Replacements in an antibody Fv directed at a Xanthomonas nucleotidyltransferase

The target was a nucleotidyltransferase from Xanthomonas, possibly a single domain of it: MSLEVTSHRSAIRRLVASHGATNPRLVGAGSPNVDASILVDLKPGTSDADMTRLHAELEELLRGRIDLLTPRDVPARQRATLLQGVQVI

The starting Fv, numbered sequentially along each chain, was: VH: QVQLVQSGAEVKKPGASVKVSCKASGYTDDGRIMHWVRQAPGQGLEWMGRINNSGRVTKYAPRLQDRVTMTRDTSTSTVYMELSSLRSEDTAVYYCARQDDDVPSIDYWGQGTTVTVSS VL: DVVMTQSPLSLPVTLGQPASISCKSSQSLVDSDGYNNLNWFQQRPGQSPRRLIYEASKRASGVPDRFSGSGSGTDFTLKISRVEAEDVGVYYCMQVVQFPHTFGQGTRLEIK

Backbone model:
């Protein structure tokens, strides 16, 4: 159920960088009905539209459902637990 | 055929809450980003917020963030919007609206749910 | 918030004649990928909105080719080359660059 993330590491990093984000990480605590959760950091000035396109391109690349997150999208109470065990892509 | 079918009209008193449902059918049940938009009588459109495909992440308009909650039940392909502490100003038609799979654009709208708040 | 300003707010048009609606944003709608993140919707009387245009100029599936969008940055235009009776309704522009997403006030198109 890995969506072949490891076989697409270079492409994922390029897509992330091309849409104004950095530091893609695979989140170990998945969520219902997605195949993977990927956490990124936003560069200053990066818009919601940039993230929407990144999300669509990542789903196309990986041929699966993904949850695309930033640290602010993670509820504060759950942040430490959810981010435990992240794997740098 | 894509369909977004919303729950029926509601009449509420000030101070109450309302929970509107939006059931999706006619496309792969993988969950799309779903927006909620409302329209007061004779007025324009107001974006209320959205919920992501997993239901884990919500973004709300700052004006409403203390009163609105959006949830998702992926097993039934249904999204919910709950608005609490209702006021007469909340009288509106409430639309769910699906985001396009490829671009940051709403591509389909539900039929709307009329919520009337009156004493 | 990004303020979206439409003009005119009321647009009476003779059947068969062109119509043009302006939408101006308080900030650029261009994202880091170079796309203009401006959408146009039509709301016929008593109906839900319907997508007409996305990315400022791209016609959505099933939308007649008499509808076209143009513009970039902060200034955008929706044109109807030959207005038909079924085009009566309110037209909204919407920015999807920043939260909260925002709409223009709407332009009511009427046949005179």
């Amino acid at each position: 159920m890995s969506l072949e993330v490891t076989s697409h590491r270079s492409a994922i990093r390029r897509l992330v960088a091309s849409h104004g984000a950095t530091n893609p990480r695979l989140v170990g605590a998945g969520s219902p009905n997605v195949d993977a959760s990927i956490l990124v950091d936003l560069k200053p000035g990066t818009s919601d539209a940039d993230m929407t396109r990144l999300h669509a391109e990542l789903e196309e690349l990986l041929r699966g459902r993904i949850d695309l997150l930033t640290p602010r999208d993670v509820p504060a109470r759950q942040r430490a637990t959810l981010l435990q065990g992240v794997q740098v892509i | 055929q894509v369909q977004l079918v919303q729950s029926g009209a509601e009449v509420k008193k000030p101070g109450a809450s309302v929970k509107v449902s939006c059931k999706a059918s006619g496309y792969t049940d993988d969950g799309r980003i779903m927006h909620w938009v409302r329209q007061a009588p004779g007025q324009g459109l107001e974006w209320m917020g959205r919920i992501n495909n997993s239901g884990r992440v919500t973004k709300y308009a700052p004006r409403l963030q203390d009163r609105v909650t959006m949830t998702r039940d992926t097993s039934t392909s249904t999204v919910y919007m709950e608005l609490s502490s209702l006021r007469s100003e909340d009288t509106a038609v409430y639309y769910c609206a699906r985001q396009d799979d490829d671009v940051p654009s709403i591509d389909y709208w539900g039929q709307g749910t009329t919520v009337t708040v009156s004493s | 918030d990004v303020v979206m300003t439409q003009s005119p707010l009321s647009l009476p048009v003779t059947l068969g004649q062109p119509a043009s609606i302006s939408c101006k944003s308080s900030q650029s709608l261009v994202d880091s990928d170079g796309y203009n993140n401006l959408n146009w919707f039509q709301q016929r009387p008593g109906q839900s909105p319907r997508r007409l245009i996305y990315e400022a100029s791209k016609r959505a599936s099933g939308v007649p080719d008499r509808f076209s969008g143009s513009g970039s940055g902060t200034d955008f235009t929706l044109k109807i080359s030959r207005v038909e009776a079924e085009d009566v309704g309110v037209y909204y522009c919407m920015q999807v660059v920043q939260f909260p997403h925002t709409f223009g006030q709407g332009t009511r198109l009427e046949i005179k």

All structures and effects described here were predicted, and none was measured.

Against the starting design, the first incumbent, VH Val57Tyr likely lost on predicted binding. Val57, in CDR-H2, had rested against target Asp73, whereas the tyrosine variant could not be placed reliably on the target. The position may have had too little room for an aromatic ring. Valine was retained.

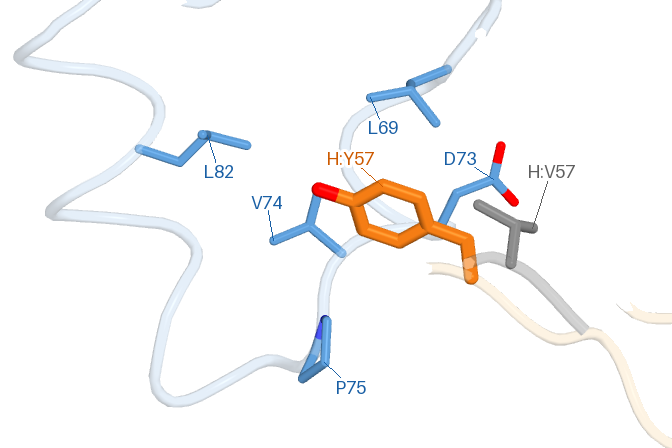
VH Val57Tyr near target Leu69, Asp73 and Leu82, with the old side chain gray, the new one orange and target residues blue. Throughout, dashed lines are the polar contacts of just the one model drawn; the text follows the consensus of the predictions, so the two can differ.

With VH Asp30Thr + VH Arg56Ser + VL His101Ser, the complex was expected to form less readily than the incumbent's. VH Asp30 (CDR-H1) had lain against target Arg65, VH Arg56 (CDR-H2) had hydrogen-bonded to the backbone of target Gly30, and VL His101 (CDR-L3) had packed against and hydrogen-bonded to target Asp48. No dependable pose emerged, and the loss could not be assigned to any one replacement. None was kept.

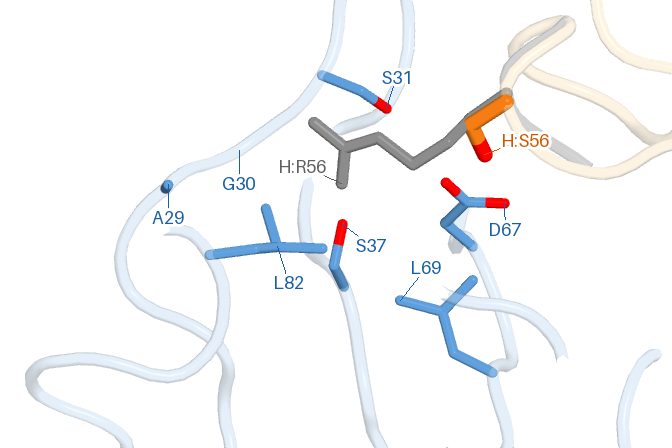
VH Arg56Ser, superimposed on the incumbent's pose, with target Gly30, Ser31 and Asp67.

The next model carried VH Pro104Asn, which appeared to impair binding. This CDR-H3 proline had nestled against Ala49, Thr52 and Arg53 on a target helix. The variant's placement was uncertain, but a flexible, polar asparagine plausibly reproduced neither the ring's nonpolar surface nor its restraint on the loop. Proline stayed.

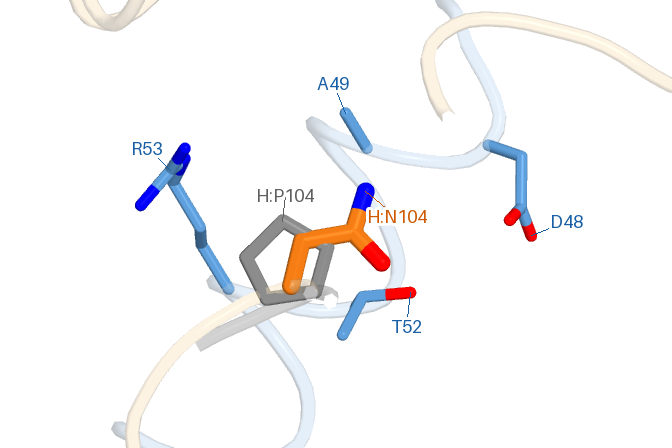
VH Pro104Asn, superimposed on the incumbent's pose, with target Ala49, Thr52 and Arg53.

VH Lys59His registered as a predicted regression from the incumbent. Lys59, in CDR-H2, had formed a salt bridge with target Asp73, and the variant gave no trustworthy arrangement of the complex. Histidine is shorter and mostly uncharged at neutral pH, so it was presumably a poorer partner for the carboxylate. The replacement was dropped.

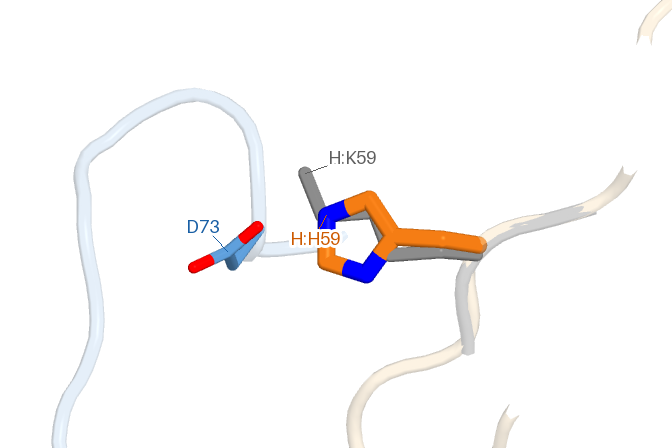
VH Lys59His, superimposed on the incumbent's pose, with target Asp73.

If VH Pro104His + VL Asp31Glu + VL Ser32Lys were made, the prediction indicated, binding would probably be compromised. Besides the proline's packing on the target helix, the incumbent had a salt bridge from VL Asp31 to target Arg53 and hydrogen bonds from VL Ser32 to target Asp50, both in CDR-L1. VL Asp31 also lay near the like charge of Asp50. The variant lacked a well-defined pose and was discarded, its individual effects unresolved.

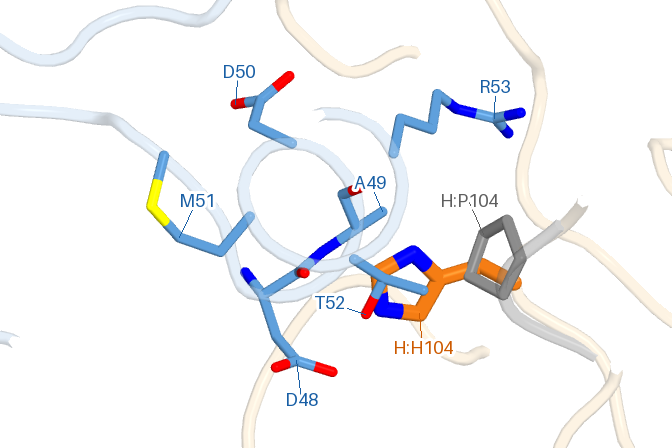
VH Pro104His, superimposed on the incumbent's pose, with target Ala49, Asp50, Thr52 and Arg53.

Against the incumbent, VH Val57Arg likely lost on computed binding. Although valine had touched target Asp73, a positive charge here yielded no credible docking geometry. Taken with the tyrosine result, this suggested that compact size mattered more than charge complementarity at this position. The starting design remained the incumbent.

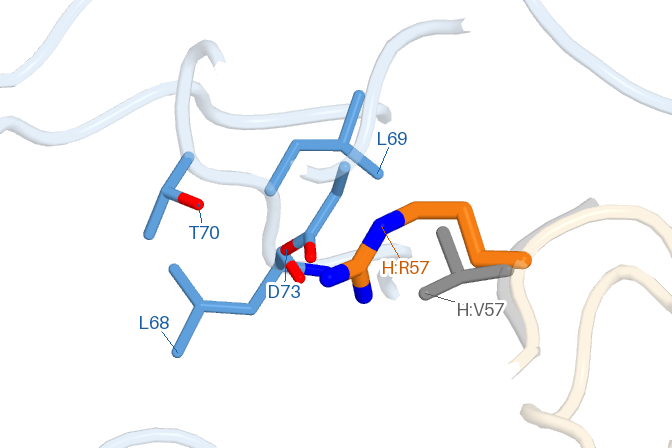
VH Val57Arg, superimposed on the incumbent's pose, with target Leu69, Thr70 and Asp73.

With VH Asn53Arg, the complex was predicted to form more readily. The CDR-H2 asparagine had hydrogen-bonded to the backbone of target Ile66. Arginine instead formed a salt bridge with target Glu59, lay against target Val34, His55 and Arg65, and hydrogen-bonded through its backbone to target Asn33. Its reach and charge apparently outweighed both the nearby positive charge of Arg65 and the loss of the bond from VH Arg56 to target Gly30. This variant became the incumbent.

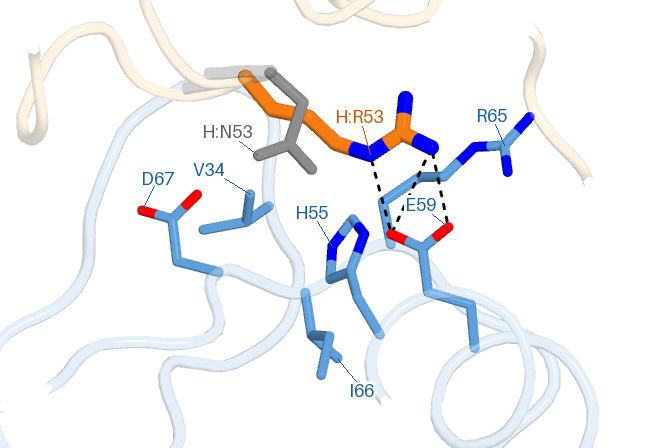
VH Asn53Arg with target Val34, His55, Glu59, Arg65 and Ile66.

The next model carried VL Asp33Lys, which appeared to enhance binding greatly. In the incumbent, this CDR-L1 aspartate had hydrogen-bonded to target His19 while lying near the like charge of target Glu57. Lysine simply packed against His19, and VL His101 ceased to pack against target Asp48. Relief of repulsion may have helped in this background, but the contacts did not account for so large a gain. The replacement was carried forward.

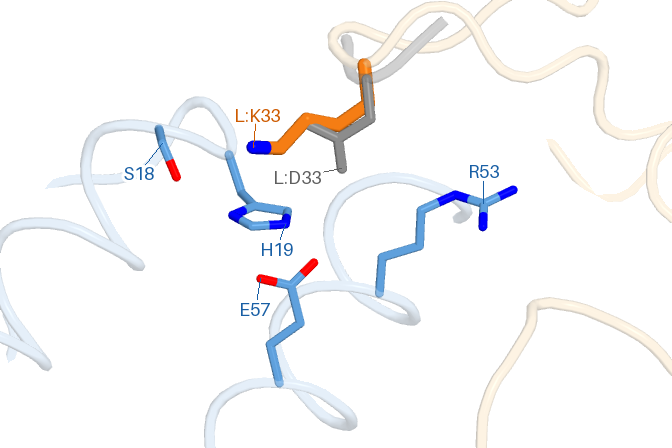
VL Asp33Lys with target Ser18, His19, Arg53 and Glu57.

VH Asn52Arg came out as a computed regression from the incumbent. This CDR-H2 position exchanged a hydrogen bond to target Asp67 for packing and hydrogen bonding with target His55. Elsewhere, the incumbent's contact between framework VH Thr74 and target Pro32 disappeared, as did its salt bridge between VH Asp101 and target Arg65. Accommodating a long cation beside VH Arg53 may have unsettled the surrounding interface. Asparagine was retained.

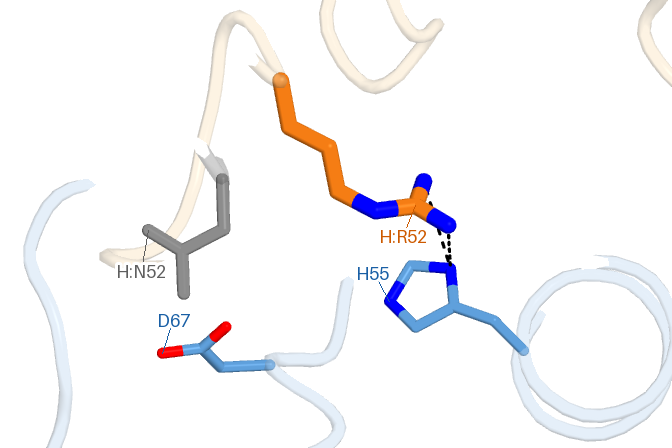
VH Asn52Arg with target His55 and Asp67.

If VH Gln99Arg + VH Asp102Lys + VL Phe99Leu were made, the prediction indicated, binding would probably be improved. In CDR-H3, Gln99 had only grazed target Thr52, whereas arginine packed against it and hydrogen-bonded to target His55. VH residue 102 had minimal contact with target Ala56 in either form. In CDR-L3, leucine preserved phenylalanine's packing against target Asp48, and VL Val97 gained a main-chain hydrogen bond to the backbone of target Ala49. The arginine's added reach was a possible explanation, but no variant isolated it. All three replacements entered the incumbent.

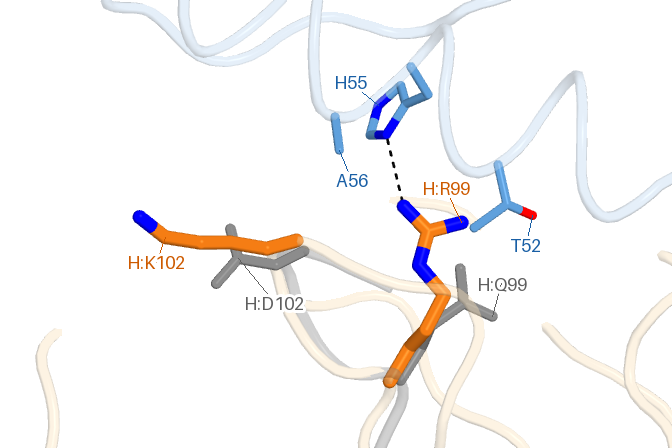
VH Gln99Arg + VH Asp102Lys with target Thr52, His55 and Ala56.

Against the incumbent, VH Asn52Tyr likely tied on predicted binding. Tyrosine gave up the hydrogen bond to target Asp67 and merely brushed that residue and target Leu68. Meanwhile, the VH Arg53 backbone bonded to Asp67, VH Ser54 met target Pro32, and VH Val57 met target Leu69. These gains may have compensated, and the tie suggested that neither bulk nor the lost bond alone explained the earlier result with arginine. Asparagine stayed.

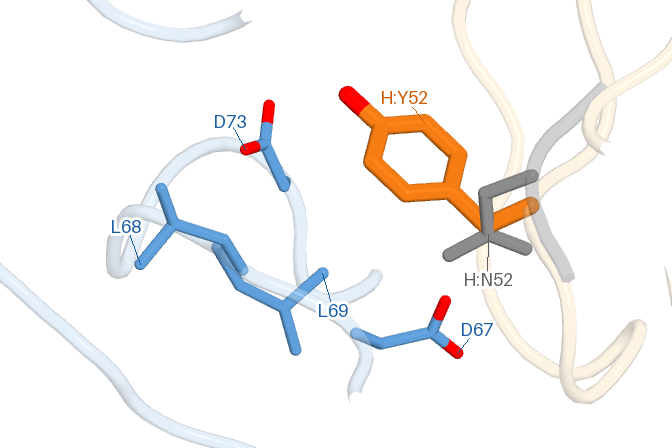
VH Asn52Tyr with target Asp67, Leu68 and Leu69.

With VL Asn37Glu, the complex was expected to form about as readily as before. This CDR-L1 position stayed against target Ala49, and its hydrogen bond to target Arg53 became a salt bridge. VL Val97 and VL His101 gained packing against target Ala49 and Asp48, respectively. Because target Arg53 already paired with VL Asp31 and VL Glu55, another carboxylate may have added little beyond its cost in desolvation. The incumbent stood.

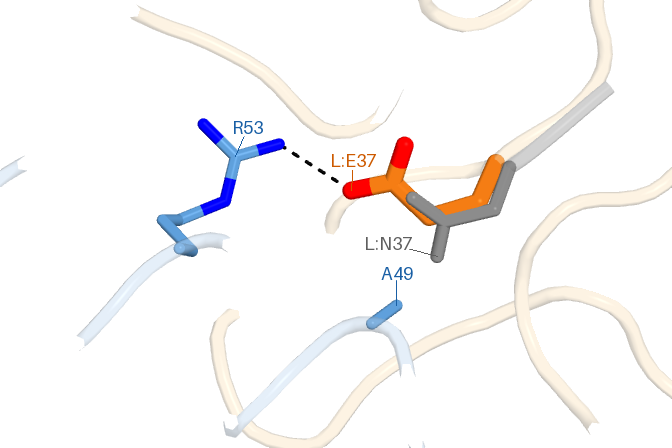
VL Asn37Glu with target Ala49 and Arg53.

The next model carried the reversion VL Lys33Asp, which appeared to leave binding essentially unaffected. Packing against target His19 gave way to a hydrogen bond, and the proximity to the like charge of target Glu57 returned. VH Asp29 gained a salt bridge with target Arg65 as VH Asp30 lost its packing there. VH Arg99 bonded to target Thr52, VL His101 packed against target Asp48, and VH Asp101 no longer lay near target Glu59. These shifts may have offset the repulsion, so lysine's earlier advantage seemed to depend on context. Lysine was kept.

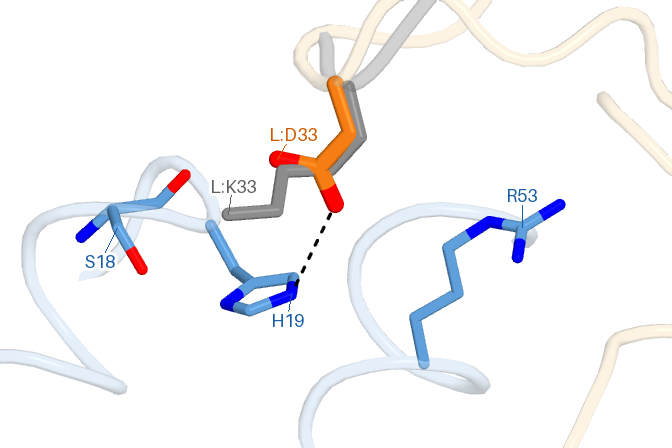
VL Lys33Asp with target Ser18, His19 and Arg53.

VH Arg50His amounted to no appreciable predicted change from the incumbent. The CDR-H2 arginine had formed a salt bridge with target Asp48, whereas histidine made no persistent contact with the target. VH Arg99 gained a hydrogen bond to target Thr52. The bridge thus seemed dispensable, perhaps because CDR-L3 also held Asp48. The replacement was not adopted.

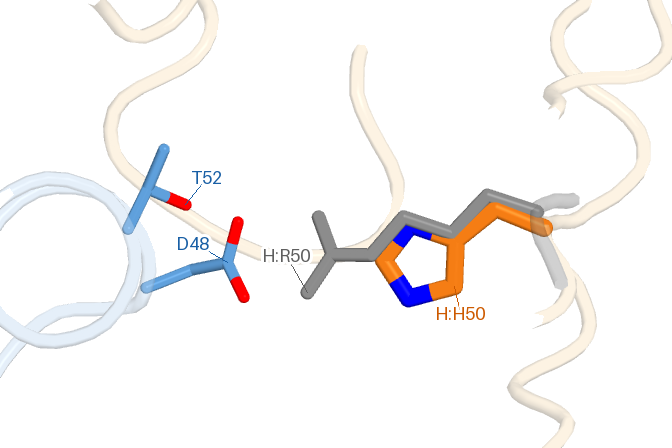
VH Arg50His with target Asp48 and Thr52.

If VL Val96Leu were made, the prediction indicated, binding would probably be much the same. Both side chains at this CDR-L3 position only skimmed target Asp48 and Ala49. VL Lys33 gained a hydrogen bond to target Ser18, VL His101 packed against Asp48, and packing against Ala49 passed from VL Asn37 to VL Val97. A conservative change with so little direct contact was apparently tolerated. Valine was retained.

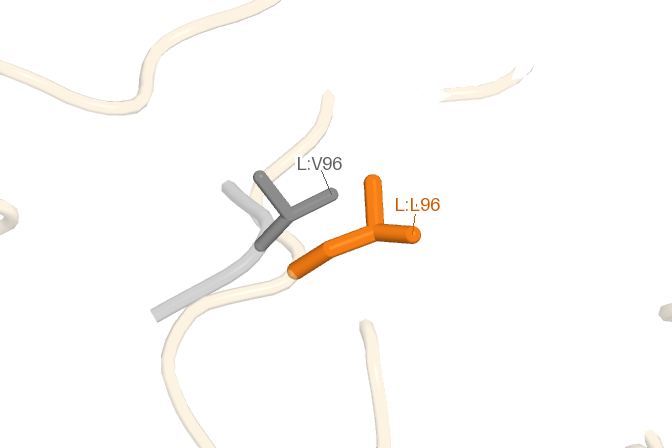
VL Val96Leu, with no target residue near enough to be drawn.

The best design overall carried VH Asn53Arg + VH Gln99Arg + VH Asp102Lys + VL Asp33Lys + VL Phe99Leu. It ranked far above the start in predicted binding, and its interface was modelled with confidence. Its sequence was: VH: QVQLVQSGAEVKKPGASVKVSCKASGYTDDGRIMHWVRQAPGQGLEWMGRINRSGRVTKYAPRLQDRVTMTRDTSTSTVYMELSSLRSEDTAVYYCARRDDKVPSIDYWGQGTTVTVSS VL: DVVMTQSPLSLPVTLGQPASISCKSSQSLVDSKGYNNLNWFQQRPGQSPRRLIYEASKRASGVPDRFSGSGSGTDFTLKISRVEAEDVGVYYCMQVVQLPHTFGQGTRLEIK

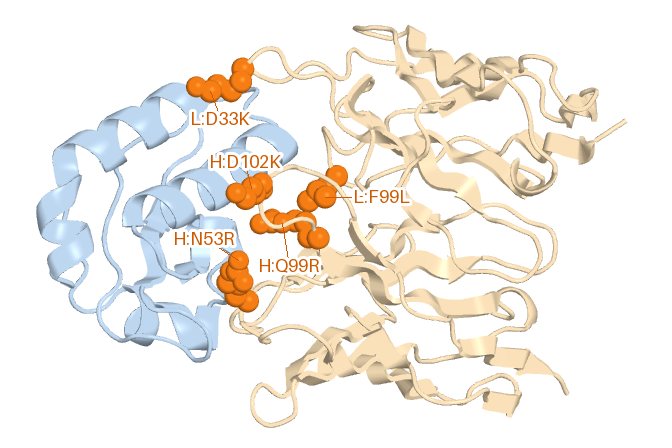
The whole final complex, with the target pale blue, the binder pale orange and side chains differing from the start as orange spheres.

The predictions favored long, positive side chains at VH 53 and VH 59, pairing with target Glu59 and Asp73, together with a compact valine at VH 57 and a proline at VH 104 against the target helix. Lysine at VL 33, beside target His19, was strongly preferred to aspartate in one background and equivalent in another. VH Arg99, VH Lys102 and VL Leu99 were supported only as a set. The modelled interface also relied on acidic VL Asp31 and VL Glu55 around target Arg53, and on hydrogen bonds from VL Ser32 to target Asp50, CDR-L3 to target Asp48, and VH Ser54 to target Asp67, although these were not tested individually.

The predictions disfavored tyrosine or arginine at VH 57, histidine at VH 59, arginine at VH 52 and both variants lacking VH Pro104. Adding a salt bridge at VL 37 or removing one at VH 50 made little difference. Against this target, they favored positive charge at selected positions within reach of a carboxylate, provided that the compact packing residues were preserved.